# Shaping a nanobody against the toxin RelE

The surface this nanobody covers lies near the N-terminus of RelE, an addiction module toxin from Pseudomonadota. It is mostly helical, with a neighbouring strand, and mixes hydrophobic side chains with polar ones. None of these binders has been made or tested, and all structures and outcomes are computed.

Target sequence: MAFVIRYYSVDVQSGIASLPASLIARYIALTERMIDYGPNLGAPHTKALGDGLFELRLKSADGIARVFFALQAGQIIVMLHSLVKKNQKTPPRDLRLAVSRLQEIRRAPR

Starting nanobody: QVQLVETGGGLVQPGGSLRLSCTASGFRIKYYSMTWYRQAPGKQRELVAVINADGSSANYTDSVRGRFTISRDNTKNMVYLQMNSLKPEDTAVYYCNVLNETSWGQGTQVTVSS

Structure prediction before any mutation:
């Protein structure tokens, strides 16, 4: 066991907790694998987006969601933002928010 | 120091009800989404319900929706699971936790048997 999960804020955690239950169950299953084996689960579960930003891809009978995350201190996974996908493409606003939060945690590491 | 203690389990007949309590100490739950899980013998631990930090949103796995209610009292630092219309397949050890935390308490046994 090498990794722990932290959240950028209470609001990020609450957003994930508000997903439909089948997507929450998927999130838990994949994040347990990340805790045990590391954050890179490979396609189709995770994708590197560049500059230290990653996305966790959730799919279930209730829909599709994305969780953006980054690594801190080599053993900490920080969840930065989540969204339910209503379109094929991630809205630029959601991506910009995740990038902004990544820059913030790099500037003031906890 | 940090602890979550589950209570309220027991033996009950099908169709019966139980209320589980989760008492937190060493931290304040008001900042966290809280979960109930269960683990039946020989099976993996599974999500039952989740409630967000202020209690405004709760979600349930399909097998319990309409029968179970998760709630919280942040001033008492407690989480609850009201379980109604219990079925034999609800037999399990029930655990509460903070979302994504990997440390587990002892849980509380629920047994539904005629």
């Amino acid at each position: 066991m090498a990794f722990v999960i932290r959240y950028y804020s209470v609001d990020v955690q609450s957003g994930i907790a508000s997903l439909p239950a089948s997507l929450i169950a998927r999130y838990i299953a994949l994040t347990e694998r990340m805790i045990d084996y590391g954050p890179n689960l490979g396609a189709p579960h995770t994708k590197a987006l560049g500059d230290g930003l990653f996305e966790l891809r959730l799919k279930s009978a209730d829909g599709i969601a994305r969780v953006f995350f980054a690594l801190q201190a080599g053993q900490i996974i920080v969840m930065l933002h989540s969204l339910v996908k209503k379109n094929q493409k991630t809205p630029p606003r959601d991506l910009r928010l995740a990038v902004s939060r990544l820059q913030e945690i790099r500037r003031a590491p906890r | 120091q940090v602890q979550l203690v589950e209570t309220g389990g027991g033996l009950v007949q099908p169709g019966g009800s139980l209320r589980l309590s989760c008492t937190a100490s060493g931290f304040r739950i008001k900042y966290y989404s809280m979960t109930w899980y269960r683990q039946a013998p020989g099976k993996q631990r599974e999500l039952v319900a989740v409630i967000n930090a202020d209690g405004s949103s709760a979600n349930y796995t399909d097998s319990v929706r309409g029968r179970f209610t998760i709630s919280r009292d942040n001033t008492k630092n407690m989480v609850y699971l009201q379980m109604n219309s219990l079925k034999p397949e609800d037999t399990a050890v029930y655990y509460c936790n903070v979302l994504n935390e990997t440390s587990w308490g002892q849980g509380t046994q629920v047994t539904v048997s005629s």

Numbering runs sequentially along each chain, without an antibody scheme. Every swap is in the nanobody, and each candidate is built from and compared with the template, the best design so far.

## Candidate 1

What happens with S33F in CDR1 and S57G in CDR2? The candidate ranks far lower, with no reliable pose. Binder Ser33 lies against target Gln13 and shares a backbone hydrogen bond with it, while Ser57 only grazes target Ser18. A ring may crowd the first site, or glycine may loosen CDR2.

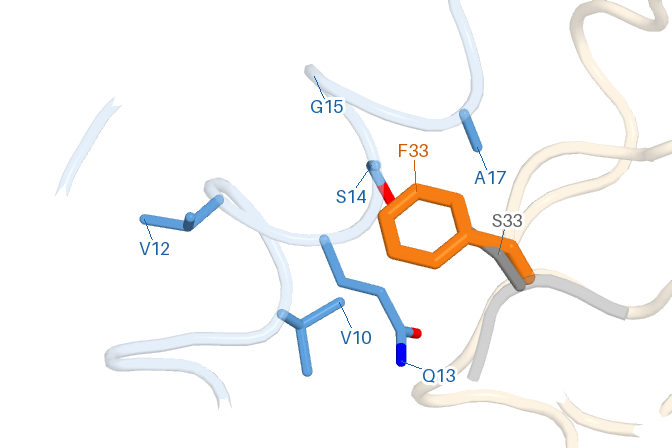
S33F overlaid on the template's pose near target Gln13, Ser14 and Ala17, with the old side chain gray, the new one orange and the target blue. Only one of the repeated predictions is pictured each time, with dashes for its possible hydrogen bonds; some don't hold up in repeat predictions, and the text doesn't count them.

## Candidate 2

How does S33Y fare alongside T102V in CDR3? Predicted binding is worse, and the pose is uncertain. Binder Thr102 hardly reaches target Ile35, so suspicion falls more on the second ring tried beside target Gln13, although neither swap is isolated.

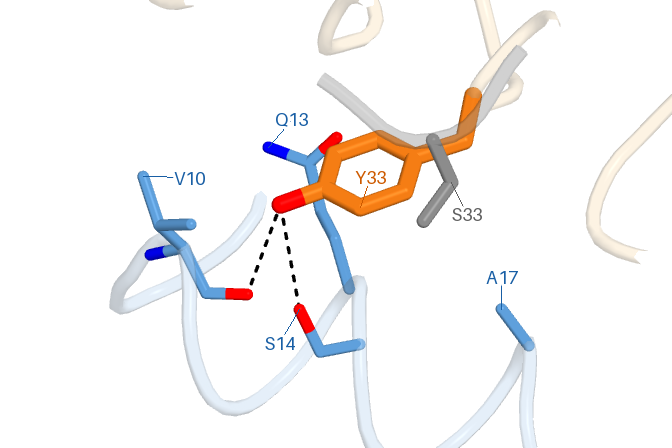
S33Y with target Val10, Gln13, Ser14 and Ala17.

## Candidate 3

What about S57F with N100S in CDR3? This pair ranks much lower and cannot be placed with confidence. Binder Asn100 hydrogen-bonds to target Tyr7, Tyr27 and Thr31 and rests against Ile5 and Tyr27. Serine is probably too short to span these partners, though the added bulk at 57 could also matter.

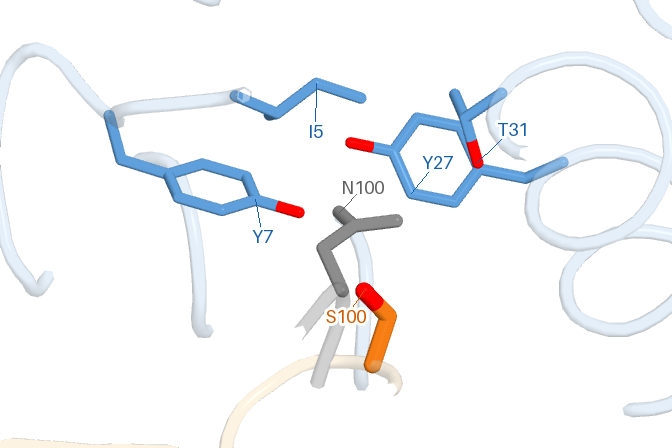
N100S overlaid on the template's pose near target Ile5, Tyr7, Tyr27 and Thr31.

## Candidate 4

Where do Y32V in CDR1 and S57G lead? The candidate is predicted to bind far worse, and no dependable pose emerges. Binder Tyr32 and Ser57 merely brush target Gln13 and Ser18, so contacts explain little. Branched valine or flexible glycine may alter a loop's shape.

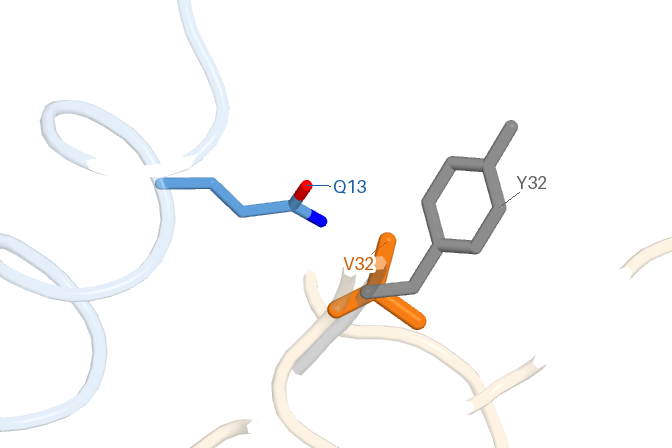
Y32V beside target Gln13.

## Candidate 5

What follows from two CDR1 swaps, Y31L and S33A? The candidate ranks higher and becomes the template. Binder Ala33 keeps the packing and backbone hydrogen bond with target Gln13, so serine's hydroxyl appears dispensable. Leu31 touches target Val10 more lightly than tyrosine does, and binder Leu47, Val50 and Asn100 lose some packing. These contacts do not account for the gain.

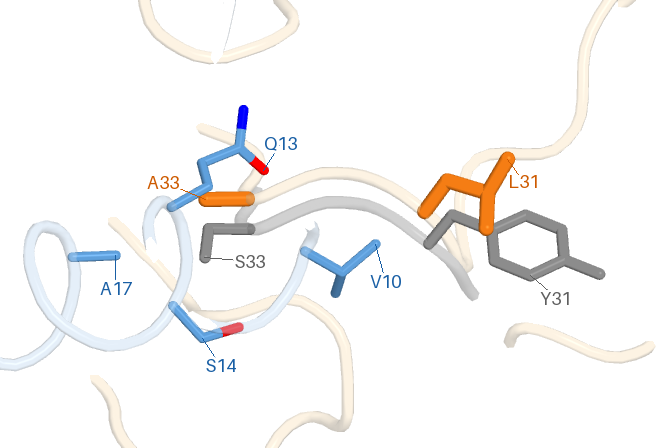
Y31L and S33A with target Val10, Gln13, Ser14 and Ala17.

## Candidate 6

Suppose L31F comes with N100D? The ranking falls steeply, leaving no trustworthy pose. Phenylalanine returns a ring beside target Val10. Aspartate matches asparagine's size but is charged and cannot donate side-chain hydrogen bonds, which may upset the links to target Tyr7, Tyr27 and Thr31.

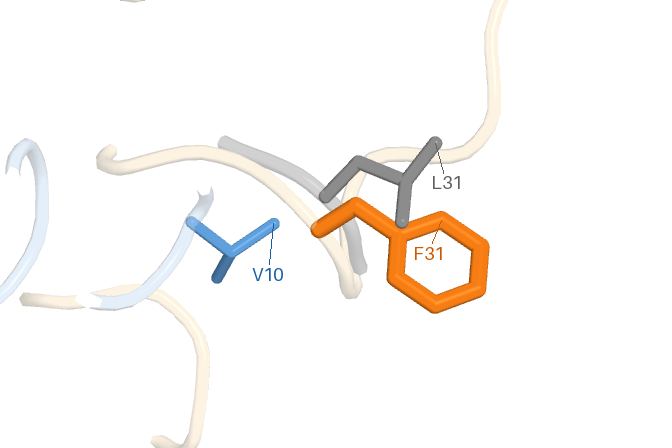
L31F overlaid on the template's pose beside target Val10.

## Candidate 7

How does CDR2 respond to A53G and S57L? Binding is predicted to be worse. In this template, binder Ser57 hydrogen-bonds to target Ser18, whereas leucine can only lean against it. Gly53 gives up a faint contact with target Val10, and binder Tyr37 stops packing against target Ile28. The missing hydroxyl plausibly contributes.

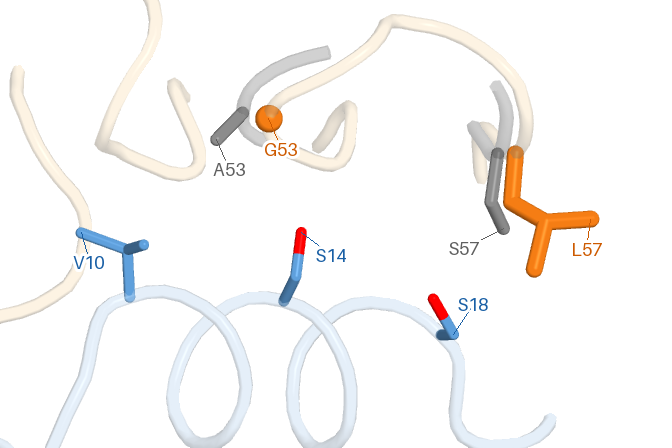
A53G and S57L with target Val10, Ser14 and Ser18.

## Candidate 8

And S57P on its own? It ranks far lower, without a convincing pose. Proline lacks the hydroxyl that can pair with target Ser18, and it also constrains the backbone. Either could disturb this part of CDR2.

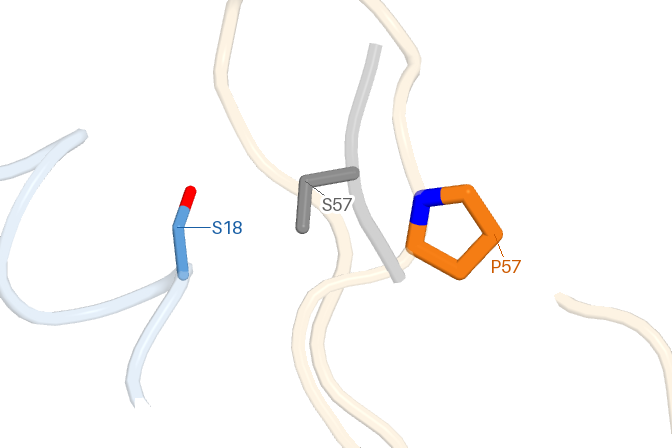
S57P overlaid on the template's pose beside target Ser18.

## Candidate 9

What does A33P do in CDR1? Predicted binding is much worse, and the placement is unreliable. Binder Ala33 holds target Gln13 through a backbone hydrogen bond. Proline has no backbone NH and may bend the chain, so even a compact side chain can apparently disrupt this arrangement.

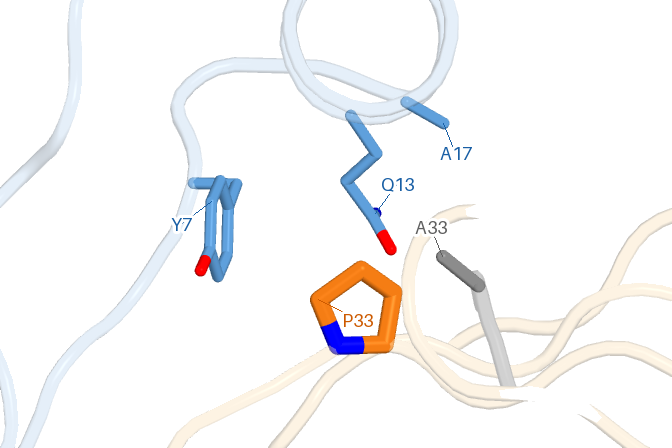
A33P with target Tyr7, Gln13 and Ala17.

## Candidate 10

What comes of N52F in CDR2 with L99I in CDR3? The pair ranks far lower, and its pose remains unresolved. Binder Asn52 sits against target Ser14, a small polar neighbour that may suit phenylalanine poorly. Leu99 meets target Ile28, and isoleucine keeps the hydrophobicity while moving the branch toward the backbone. Their effects cannot be separated.

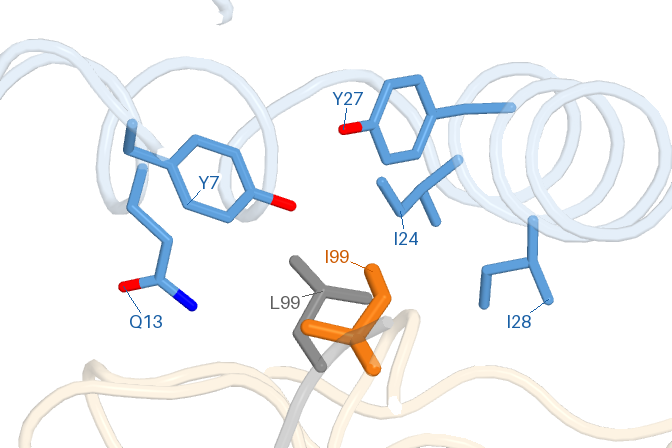
L99I among target Gln13, Ile24, Tyr27 and Ile28.

## Candidate 11

How do S57T and N100F work out? They are predicted to bind much worse, with no settled pose. Threonine retains a hydroxyl for target Ser18, but phenylalanine offers no hydrogen bonds to target Tyr7, Tyr27 or Thr31. That makes position 100 the likelier cause, without clearing threonine.

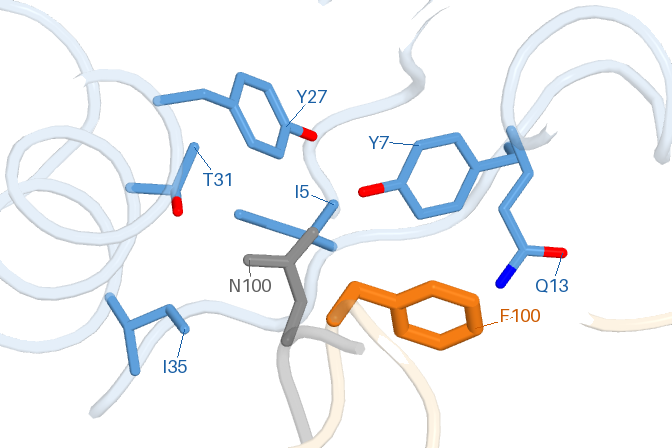
N100F among target Ile5, Tyr7, Tyr27 and Thr31.

## Candidate 12

What is the effect of N59R in CDR2? The candidate ranks much lower and has no credible pose. Binder Asn59 hydrogen-bonds to the backbone of target Ala17 and Leu19 and touches Ala21. Arginine also donates hydrogen bonds, but its long, charged side chain probably overshoots such close partners.

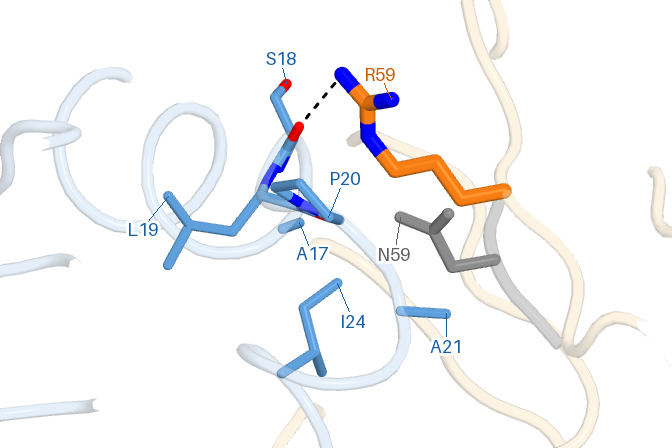
N59R with target Ala17, Leu19 and Ala21.

## Candidate 13

What if Y32N is the only swap? Predicted binding is better, and this becomes the template. Binder Asn32 just skims target Gln13, as tyrosine does, so the gains lie elsewhere. Leu31 adds a backbone hydrogen bond to Gln13, while binder Leu47 and Val50 regain their packing against target Ile24 and Ala17, respectively. Since valine is also small, asparagine's polarity or backbone preferences may be what helps CDR1 settle.

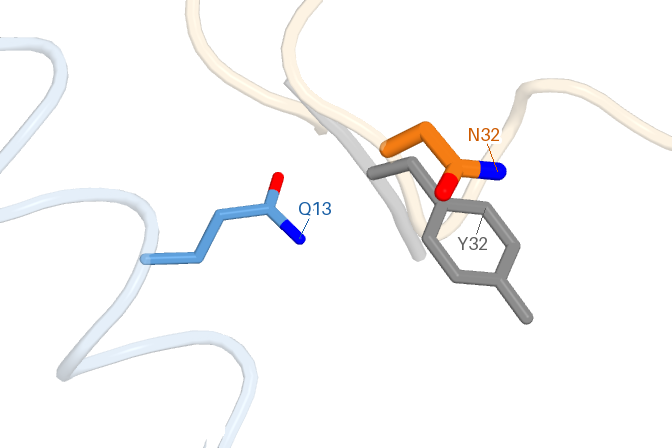
Y32N beside target Gln13.

## Candidate 14

Where does L31S land when paired with V50W in CDR2? It ranks far lower, and the pose is in doubt. Binder Leu31 now packs against target Val10, a hydrophobic contact that serine would struggle to replace. Val50 nestles against target Ala17 and Ile24, where tryptophan may not fit.

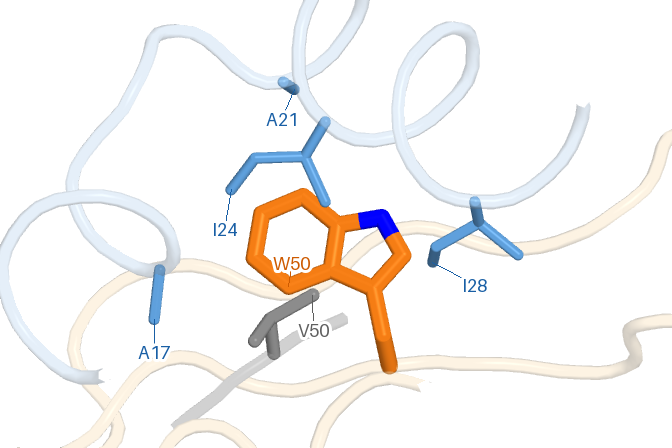
V50W among target Ala17, Ala21, Ile24 and Ile28.

## Candidate 15

What results from A53S in CDR2 and L99P in CDR3? The candidate ranks higher and takes over as the template. Where binder Ala53 makes only glancing contacts, Ser53 lies against target Ala17 and hydrogen-bonds to its backbone through both main chain and side chain. Pro99 keeps the contact with target Ile28 and may stiffen CDR3.

The pose also shifts. Binder Leu31 and Ala33 lose their backbone bonds to target Gln13, and Asn32 bonds to it instead. Ala33 moves onto target Ile24, and framework Tyr37 gains a hydrogen bond to target Glu32. Neither swap alone can be credited.

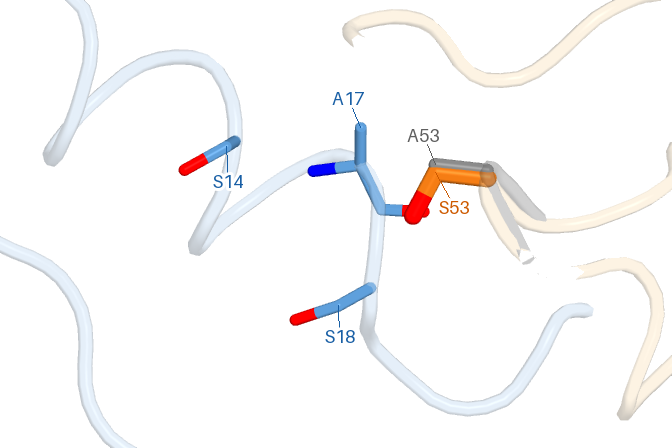
A53S near target Ser14, Ala17 and Ser18, with the old binder laid onto the new pose.

## Candidate 16

How does this template take A33R and S57D? Predicted binding is far worse, with no clear pose. Binder Ala33 faces hydrophobic target Ile24, an awkward neighbour for a large, charged side chain. Ser57 lies along target Pro20 and Ala21 and bonds to the latter's backbone, where aspartate's charge may be hard to accommodate.

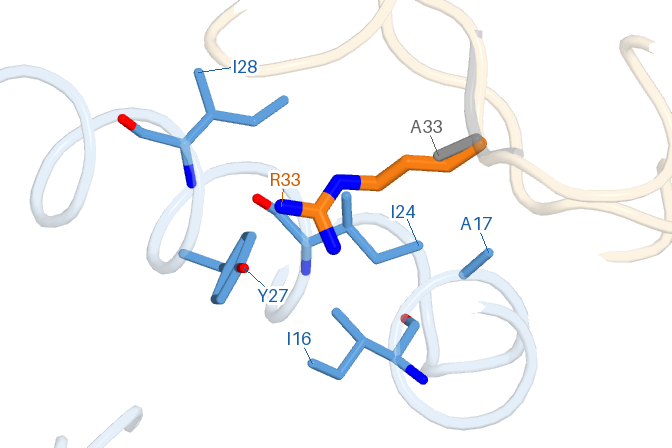
A33R overlaid on the template's pose near target Ala17, Ile24, Tyr27 and Ile28.

## The best design

Candidate 15 is the best overall, carrying Y31L, Y32N, S33A, A53S and L99P. It ranks far higher than the starting nanobody, and its interface is predicted with confidence.

Final sequence: QVQLVETGGGLVQPGGSLRLSCTASGFRIKLNAMTWYRQAPGKQRELVAVINSDGSSANYTDSVRGRFTISRDNTKNMVYLQMNSLKPEDTAVYYCNVPNETSWGQGTQVTVSS

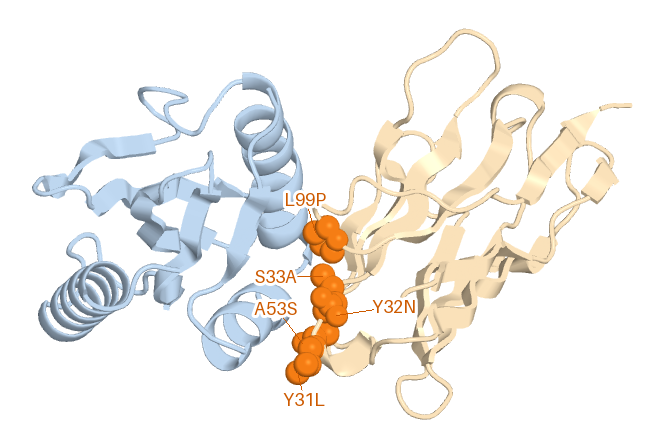
The final complex, with the target pale blue, the binder pale orange and the side chains that differ from the start as orange spheres.

## What this target wants

The predictions favor compact hydrophobic side chains over the helical surface. Binder Ala33, Val50 and Pro99 together cover target Ile24, Ala25 and Ile28, while Leu31 meets target Val10.

Around them, the predictions favor mostly short, neutral hydrogen-bonding residues. Binder Ser53, Asn52 and Ser57 bond to the target backbone at Ala17, Leu19 and Ala21, respectively, and Asn59 rests against target Ala21 and Ser22. Binder Asn32 pairs with target Gln13, and the longer Tyr37 reaches target Glu32. Binder Asn100 bonds to target Thr31 while touching Ile5 and Ile35.

The clearest swaps to avoid are proline at binder positions 33 or 57 and arginine at 59, each tried alone before the pose shifts. Large side chains at 33, 50 or 52, and other replacements of Ser57 or Asn100, also look unfavorable, although that evidence comes from paired swaps.